# Side-chain swaps in a minibinder against phosphoribosylglycinamide formyltransferase

The starting design is a helical minibinder of 73 residues, set against phosphoribosylglycinamide formyltransferase from Spirochaetota. All structures and outcomes here are computed, and none has been confirmed by experiment.

Target: MPRIVVLVSGNGTNLQYLIDKVKSHELNVNISAVISDRECFALKRAEKEGIQSFCLNRKGKDFSKNLLSLLNKYADYIVCAGFLSIIDPPIIQKFKFRIINLHPALLPAFGGKGMFGNKVHRAVLDYGCKITGCTVHFVTDDIDGGPIILQYAIPVLDNDDEQSLAQRLSLFEHNILFESVKLLCENRLKVEGKKVNILHA

Starting binder: SFEKQIDIVVASGLMRDLANMEGTPARSFVQAEMAAGKSEDEAMRAYFRTPDGKKDLELLALHVAQKKAILGN

The two are predicted to dock like this:
Amino acid sequence: MPRIVVLVSGNGTNLQYLIDKVKSHELNVNISAVISDRECFALKRAEKEGIQSFCLNRKGKDFSKNLLSLLNKYADYIVCAGFLSIIDPPIIQKFKFRIINLHPALLPAFGGKGMFGNKVHRAVLDYGCKITGCTVHFVTDDIDGGPIILQYAIPVLDNDDEQSLAQRLSLFEHNILFESVKLLCENRLKVEGKKVNILHA
Amino acid sequence: SFEKQIDIVVASGLMRDLANMEGTPARSFVQAEMAAGKSEDEAMRAYFRTPDGKKDLELLALHVAQKKAILGN
Repeated sequence: MPRIVVLVSGNGTNLQYLIDKVKSHELNVNISAVISDRECFALKRAEKEGIQSFCLNRKGKDFSKNLLSLLNKYADYIVCAGFLSIIDPPIIQKFKFRIINLHPALLPAFGGKGMFGNKVHRAVLDYGCKITGCTVHFVTDDIDGGPIILQYAIPVLDNDDEQSLAQRLSLFEHNILFESVKLLCENRLKVEGKKVNILHA
Repeated sequence: SFEKQIDIVVASGLMRDLANMEGTPARSFVQAEMAAGKSEDEAMRAYFRTPDGKKDLELLALHVAQKKAILGN
């Protein structure tokens, strides 16, 4: 059974959705560890389910070394689910095409440095977009620029603010991440340059 | 049709997922209906007749269509 490590920095609602899909047997993986870069509620979700958890200090000089050590021990695949720290190149090279991330926009739009959380939704709203969405992609050295696995779109409504847009998107973020983890762990993703072909089961 | 969309969305499992999400109108409604004696299926289907439920049905149906287009049947 494939082992996934989930990386978190916050409330962990994406982590909870994956846990629920494992418990319902809709996702056949071992969530072997949950690793955070700071104290956060997602660690409590892992503890409740008896999943091994670690809290690393993102400001520590050994942060990347400690993260790599844990990933080597616990991970076949790595799932960034609201993880706000940058993953260093040695880790990316070691786990080439085995690290995925969820971004709350239709990449390549609204990605890159500083584009996280509600800042993304604010940028979408300020630009006047009529459509937004979410993207799951492979993590590479190009921030938010790795090969795209899946995208889903939603409408932006006239009276949306950051909170209403985030809430409308949340289920679809959870689902797209779950579907991408399933495809990744079933070995159904073939990367050719920037393109990801989805193979039949 | 409205009823066919409900059937498709319920069969997808997305309505149950929505009803289990923290802080959603779907969760509050479904919990209240089940406490009043309805089955989970009955409560989920009843939700789609509420104003919030009608809006959610449109979004969930869009998601099912996108998934079908991208991943196939």

Binder helix 5 lays Leu59, Leu60, His63, Gln66, Ile70 and Leu71 along a target surface that includes Phe172, Tyr152 and Ile198, while its Lys67 forms a salt bridge with target Glu179. From helix 2 and the following loop, Leu18 and Met21 meet target Leu171, and Asp17 and Glu22 pair with target Lys21 and Arg45.

Every swap is in the binder, and each mutant is compared with the baseline, the best design so far.

## Leu71→Trp

In the modelled complex, this mutant binds far less favorably than the baseline. Leu71 rests against target Ile198; tryptophan keeps that contact and adds target Leu150 and Glu179. The contacts alone do not explain the loss, though the bulky ring may fit poorly here.

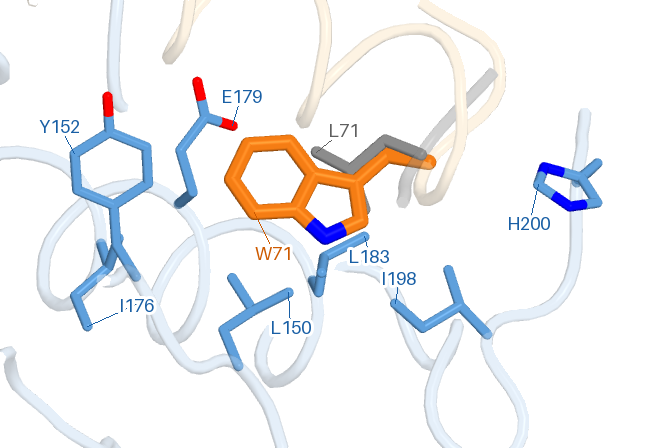
Leu71→Trp, with the old side chain gray, the new one orange, and target residues including Leu150, Glu179 and Ile198 blue. Here and below, any dashes link polar atoms that lie close in one sampled model; the text goes by what most predictions agree on, which may be fewer bonds.

## Leu18→Ile/Met21→Arg/Gln66→Tyr

In the model, these swaps leave the binder much worse at binding. Met21 lies against target Ser170, Leu171 and His174; arginine hydrogen-bonds to Ser170 but gives up His174. Tyr66 bonds to the backbone of target Gln151 instead of Ala153, Ile18 keeps leucine's contact, and binder Glu22 loses its salt bridge. A charge at position 21 may suit this partly nonpolar patch poorly.

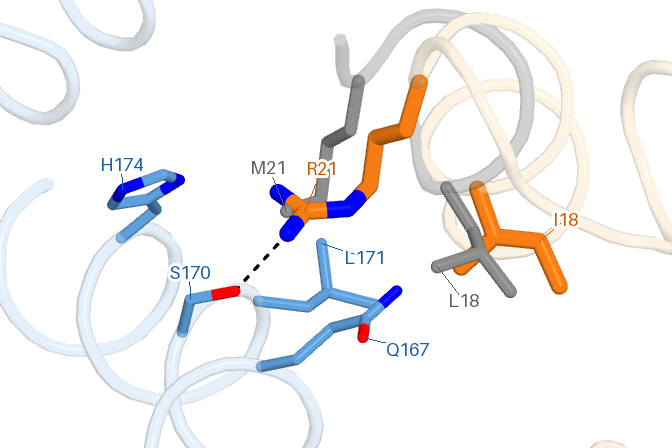
Met21→Arg and Leu18→Ile beside target Ser170, Leu171 and His174.

## Glu22→Leu/Leu59→Ile/Leu62→Phe

With these swaps, predicted affinity falls. Leu22 cannot form the salt bridge to target Arg45, and Ile59 no longer reaches target Pro155. Phe62 settles against target Ala153, which leucine only grazes, but that apparently does not compensate.

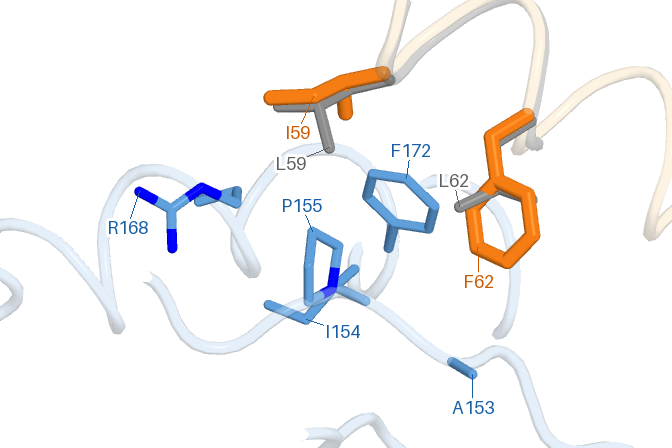
Leu59→Ile and Leu62→Phe near target Ala153, Pro155, Arg168 and Phe172.

## Leu60→Ser/Lys67→Tyr/Ile70→Met

This combination is predicted to hurt binding badly. The mutant cannot be placed reliably on the target, so its contacts are unknown. Plausibly, serine offers target Phe172 too little nonpolar surface, and tyrosine cannot replace lysine's charge opposite target Glu179.

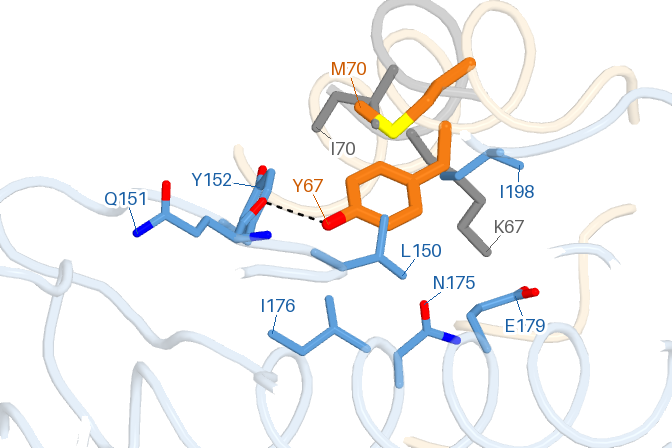
Lys67→Tyr and Ile70→Met with target Tyr152, Asn175 and Glu179.

## Gly23→Ala/Leu59→Tyr/Lys67→Ile

In this mutant, the computed interaction is greatly weakened. Tyr59 keeps leucine's partners, and Ala23 only brushes target Gln167. Ile67 still touches target Glu179 but loses both the salt bridge and the hydrogen bond to target Asn175. Those polar losses are a likely cause, though no swap is isolated.

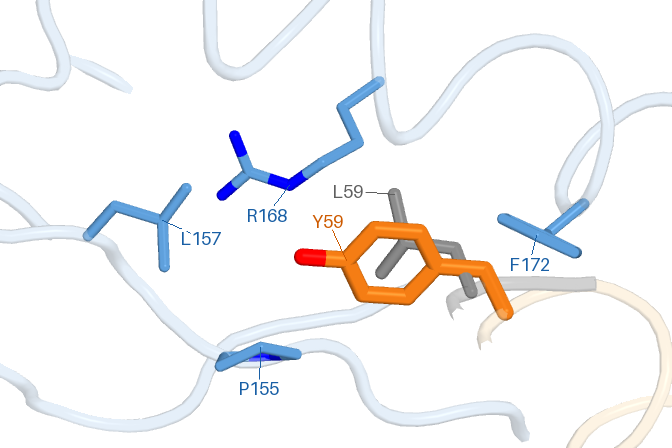
Leu59→Tyr among target Pro155, Leu157, Arg168 and Phe172.

## His63→Gly

In the modelled complex, this mutant binds about as favorably as the baseline and is not kept. Histidine contacts target Tyr152 and Phe172 and hydrogen-bonds to Asn175, whereas glycine hardly reaches the two rings. Histidine seems to contribute little overall, perhaps because burying its polar ring costs as much as its contacts return.

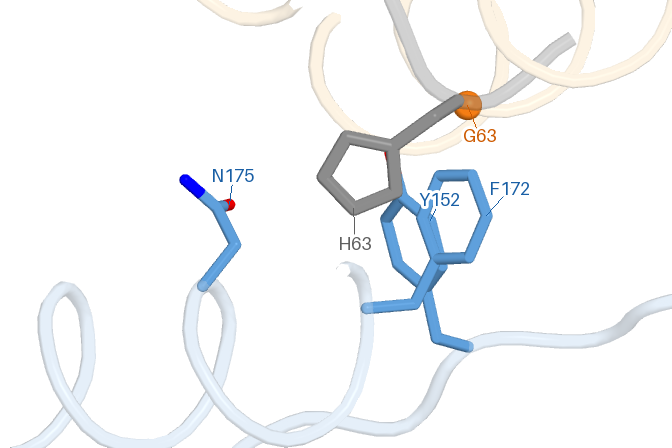
His63→Gly opposite target Tyr152, Phe172 and Asn175.

## Asp17→Thr/Leu18→Ala/Leu59→Met

The model suggests that these swaps make a much poorer binder. Thr17 loses aspartate's salt bridge to target Lys21 and hydrogen bond to target Tyr17. Ala18 scarcely reaches target Leu171, and Met59 slips off target Phe172. Binder Glu22 also loses its salt bridge, so the damage may be spread across the interface.

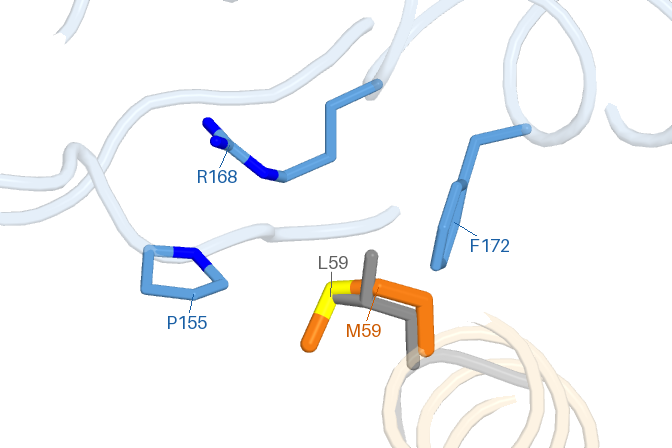
Leu59→Met beside target Pro155, Arg168 and Phe172.

## Leu60→Ile

With this swap, predicted affinity rises, and the mutant becomes the baseline. Leucine touches target Phe172, while isoleucine touches both Phe172 and Leu171. Branching closer to the backbone probably fits the same nonpolar bulk more snugly against this hydrophobic pair.

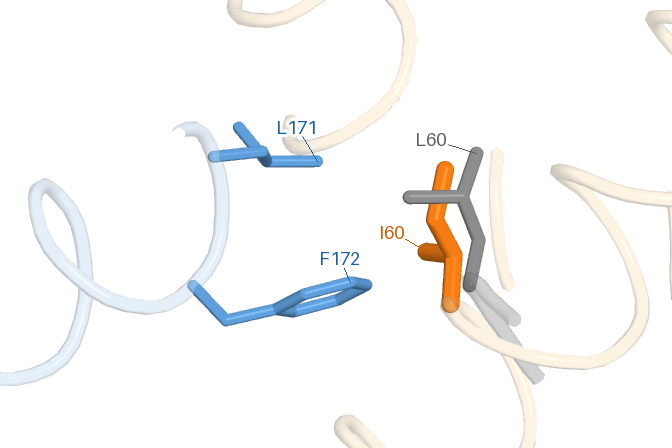
Leu60→Ile beside target Leu171 and Phe172.

## Ser28→Lys

This swap seems not to matter for predicted binding and is not kept. Position 28 lies on helix 3, where neither side chain makes lasting contact with the target.

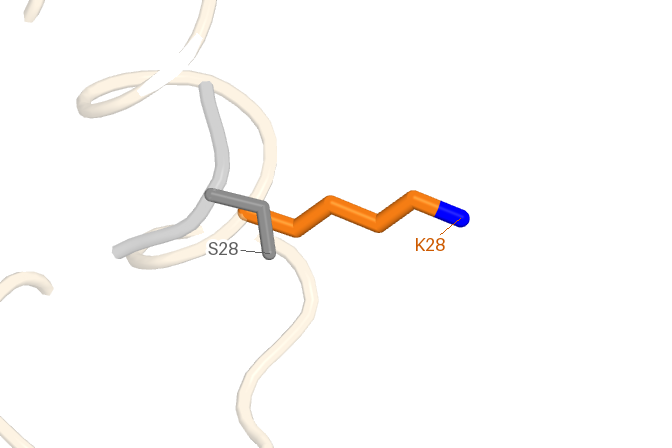
Ser28→Lys, with no target residue near enough to draw.

## Asp17→Trp/Leu59→Phe/Ile60→Phe

The modelled interaction is much weaker in this mutant. Trp17 trades polar bonds to target Tyr17 and Lys21 for broader packing, Phe59 keeps leucine's packing partners, and Phe60 loses target Phe172. The binder shifts, and its Leu18 and Met21 come away from target Leu171. Together, the rings may be too bulky for the original fit.

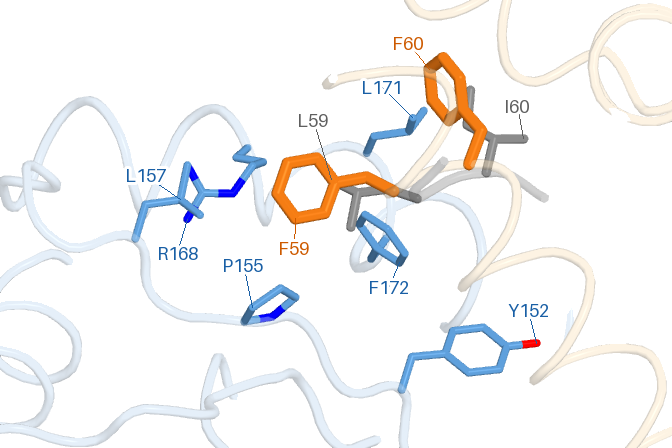
Leu59→Phe and Ile60→Phe near target Pro155, Arg168, Leu171 and Phe172.

## Glu22→Arg/Leu59→Phe/His63→Phe

In the predicted complex, this mutant binds less favorably than the baseline. Phe59 retains the old contacts, while Phe63 gains target Ile176 but loses the hydrogen bond to target Asn175. Arg22 carries the same charge as target Arg45, and the loss of that salt bridge may account for part of the decline.

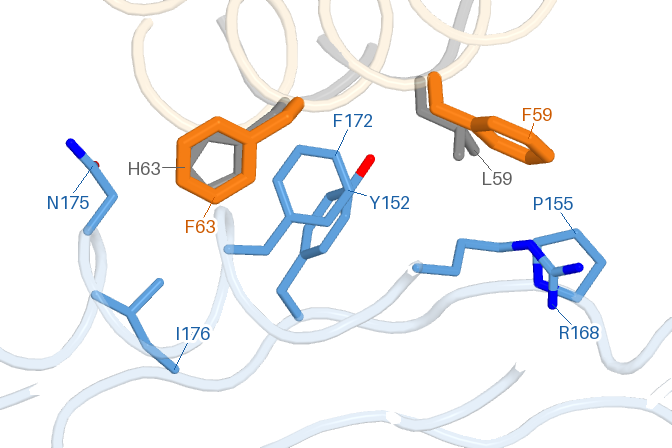
His63→Phe and Leu59→Phe with target Tyr152, Phe172, Asn175 and Ile176.

## Leu14→Tyr/Asp17→Phe/Leu59→Tyr

In the model, these swaps leave the binder far worse at binding. No trustworthy arrangement of the complex emerges. Removing aspartate's bonds to target Tyr17 and Lys21 is one possible cause, and crowding by the new rings is another.

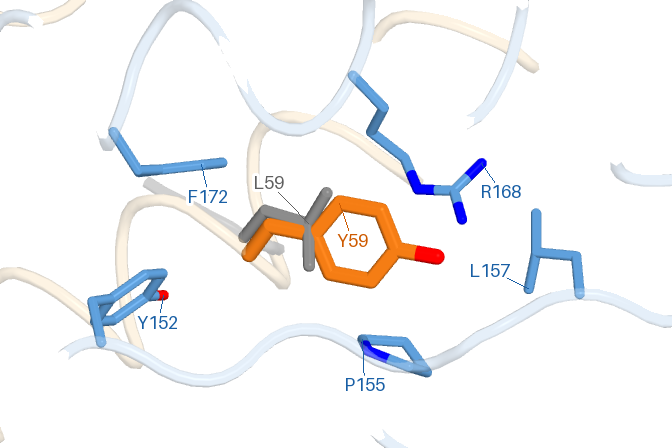
Leu59→Tyr with target Tyr152, Pro155, Arg168 and Phe172.

## Leu62→Val/Gln66→Lys/Lys67→Tyr

Predicted affinity drops sharply with these swaps. Val62 and Lys66 make the same contacts as the residues they replace. Tyr67 finds target Leu150, Ile176 and the Gln151 backbone, but abandons Asn175 and Glu179. This again suggests that lysine's polar bonds are hard to replace.

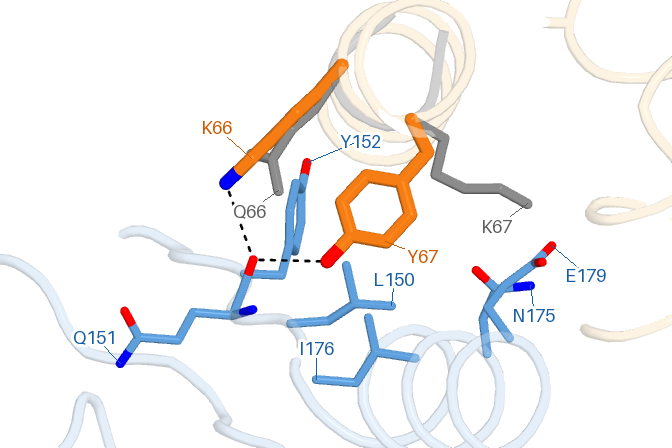
Lys67→Tyr and Gln66→Lys near target Gln151, Tyr152, Asn175 and Glu179.

## Phe48→Leu/His63→Leu/Val64→Ile

This combination is predicted to help binding, and all three swaps join Ile60 in the baseline. Leu63 gives up histidine's hydrogen bonds but nestles among target Tyr152, Leu171, Phe172 and Asn175, while binder Leu62 gains contact with Phe172. A nonpolar side chain plausibly suits this largely hydrophobic site. Leu48 and Ile64 make no lasting target contact but could adjust the binder's fold, so Leu63 cannot take sole credit.

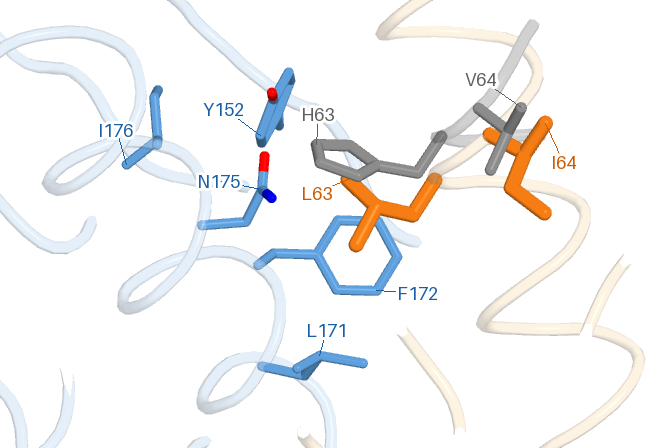
His63→Leu and Val64→Ile with target Tyr152, Leu171, Phe172 and Asn175.

## Asp17→Asn/Leu18→Ala/Ile70→Lys

Here the computed interaction is severely weakened. The mutant's position on the target is uncertain, so any explanation is tentative. Asn17 lacks the charge that pairs with target Lys21, Ala18 offers less nonpolar surface, and Lys70 puts a charge where isoleucine meets target Tyr152.

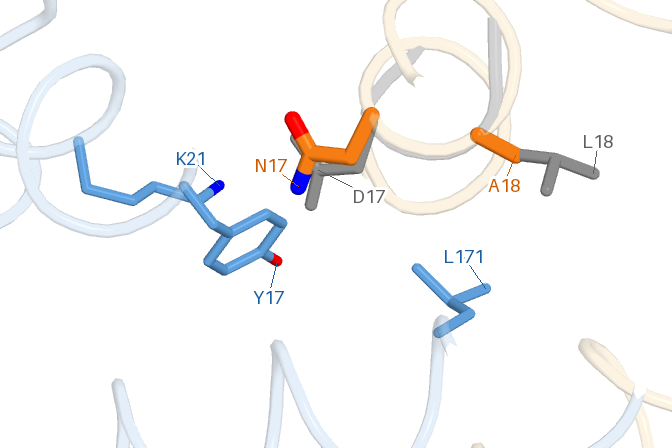
Asp17→Asn and Leu18→Ala, overlaid on the baseline's pose, with target Tyr17, Lys21 and Leu171.

## Glu58→Gln

In the modelled complex, this mutant binds about as well as the baseline and is not kept. Although position 58 is on helix 5, neither side chain holds a target contact, which probably explains why its charge matters little.

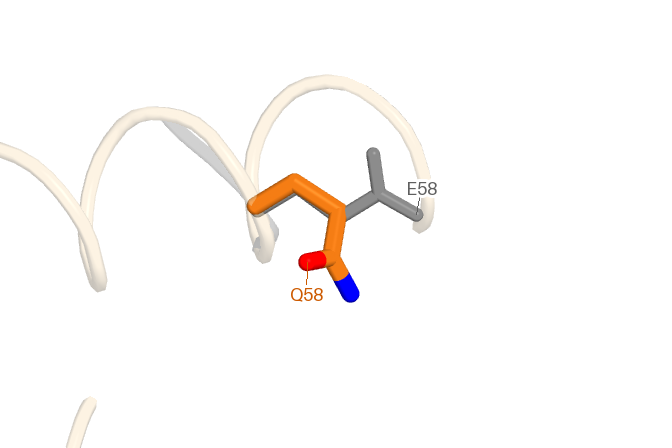
Glu58→Gln, with no target residue close enough to show.

## Leu63→Met

In the model, this swap leaves binding roughly unchanged, and leucine stays. Methionine touches the same target residues, Tyr152, Leu171, Phe172 and Asn175, while contacts elsewhere are both gained and lost. The two nonpolar side chains seem to fill the site about equally well.

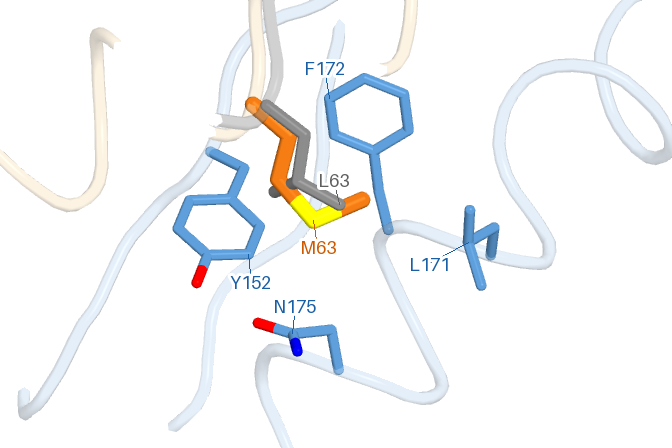
Leu63→Met among target Tyr152, Leu171, Phe172 and Asn175.

## Phe48→Leu/Leu60→Ile/His63→Leu/Val64→Ile

The best design carries these four swaps. It is predicted to bind far better than the start, and its interface is modelled with confidence.

Final binder: SFEKQIDIVVASGLMRDLANMEGTPARSFVQAEMAAGKSEDEAMRAYLRTPDGKKDLELIALLIAQKKAILGN

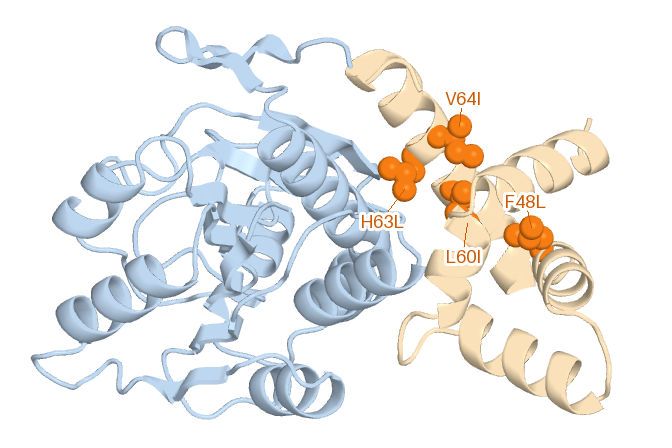
The whole final complex, with the target pale blue, the binder pale orange and the swapped side chains as orange spheres.

## What this target wants from a binder

The predictions favor a nonpolar face on helix 5, with binder Leu59, Leu62, Leu63 and Ile70 covering the patch around target Tyr152, Leu171 and Phe172. Methionine serves about as well as leucine at 63. Isoleucine is preferred to leucine at 60, although its direct contacts do not persist in the final model. Binder Met21 also covers target Leu171, and Gln66 hydrogen-bonds to the target backbone.

Around that patch, the predictions favor complementary charges: binder Asp17, Glu22 and Lys67 opposite target Lys21, Arg45 and Glu179, respectively. Every mutant that replaces one of them fares worse, though always alongside other swaps.

The clearest single swap to avoid is tryptophan at 71. Replacing Leu59, whether with a ring or another nonpolar chain, also appears only in poorer mutants, but is never tested alone. Overall, the predictions favor medium-sized nonpolar side chains on the hydrophobic patch, with the surrounding salt bridges left intact.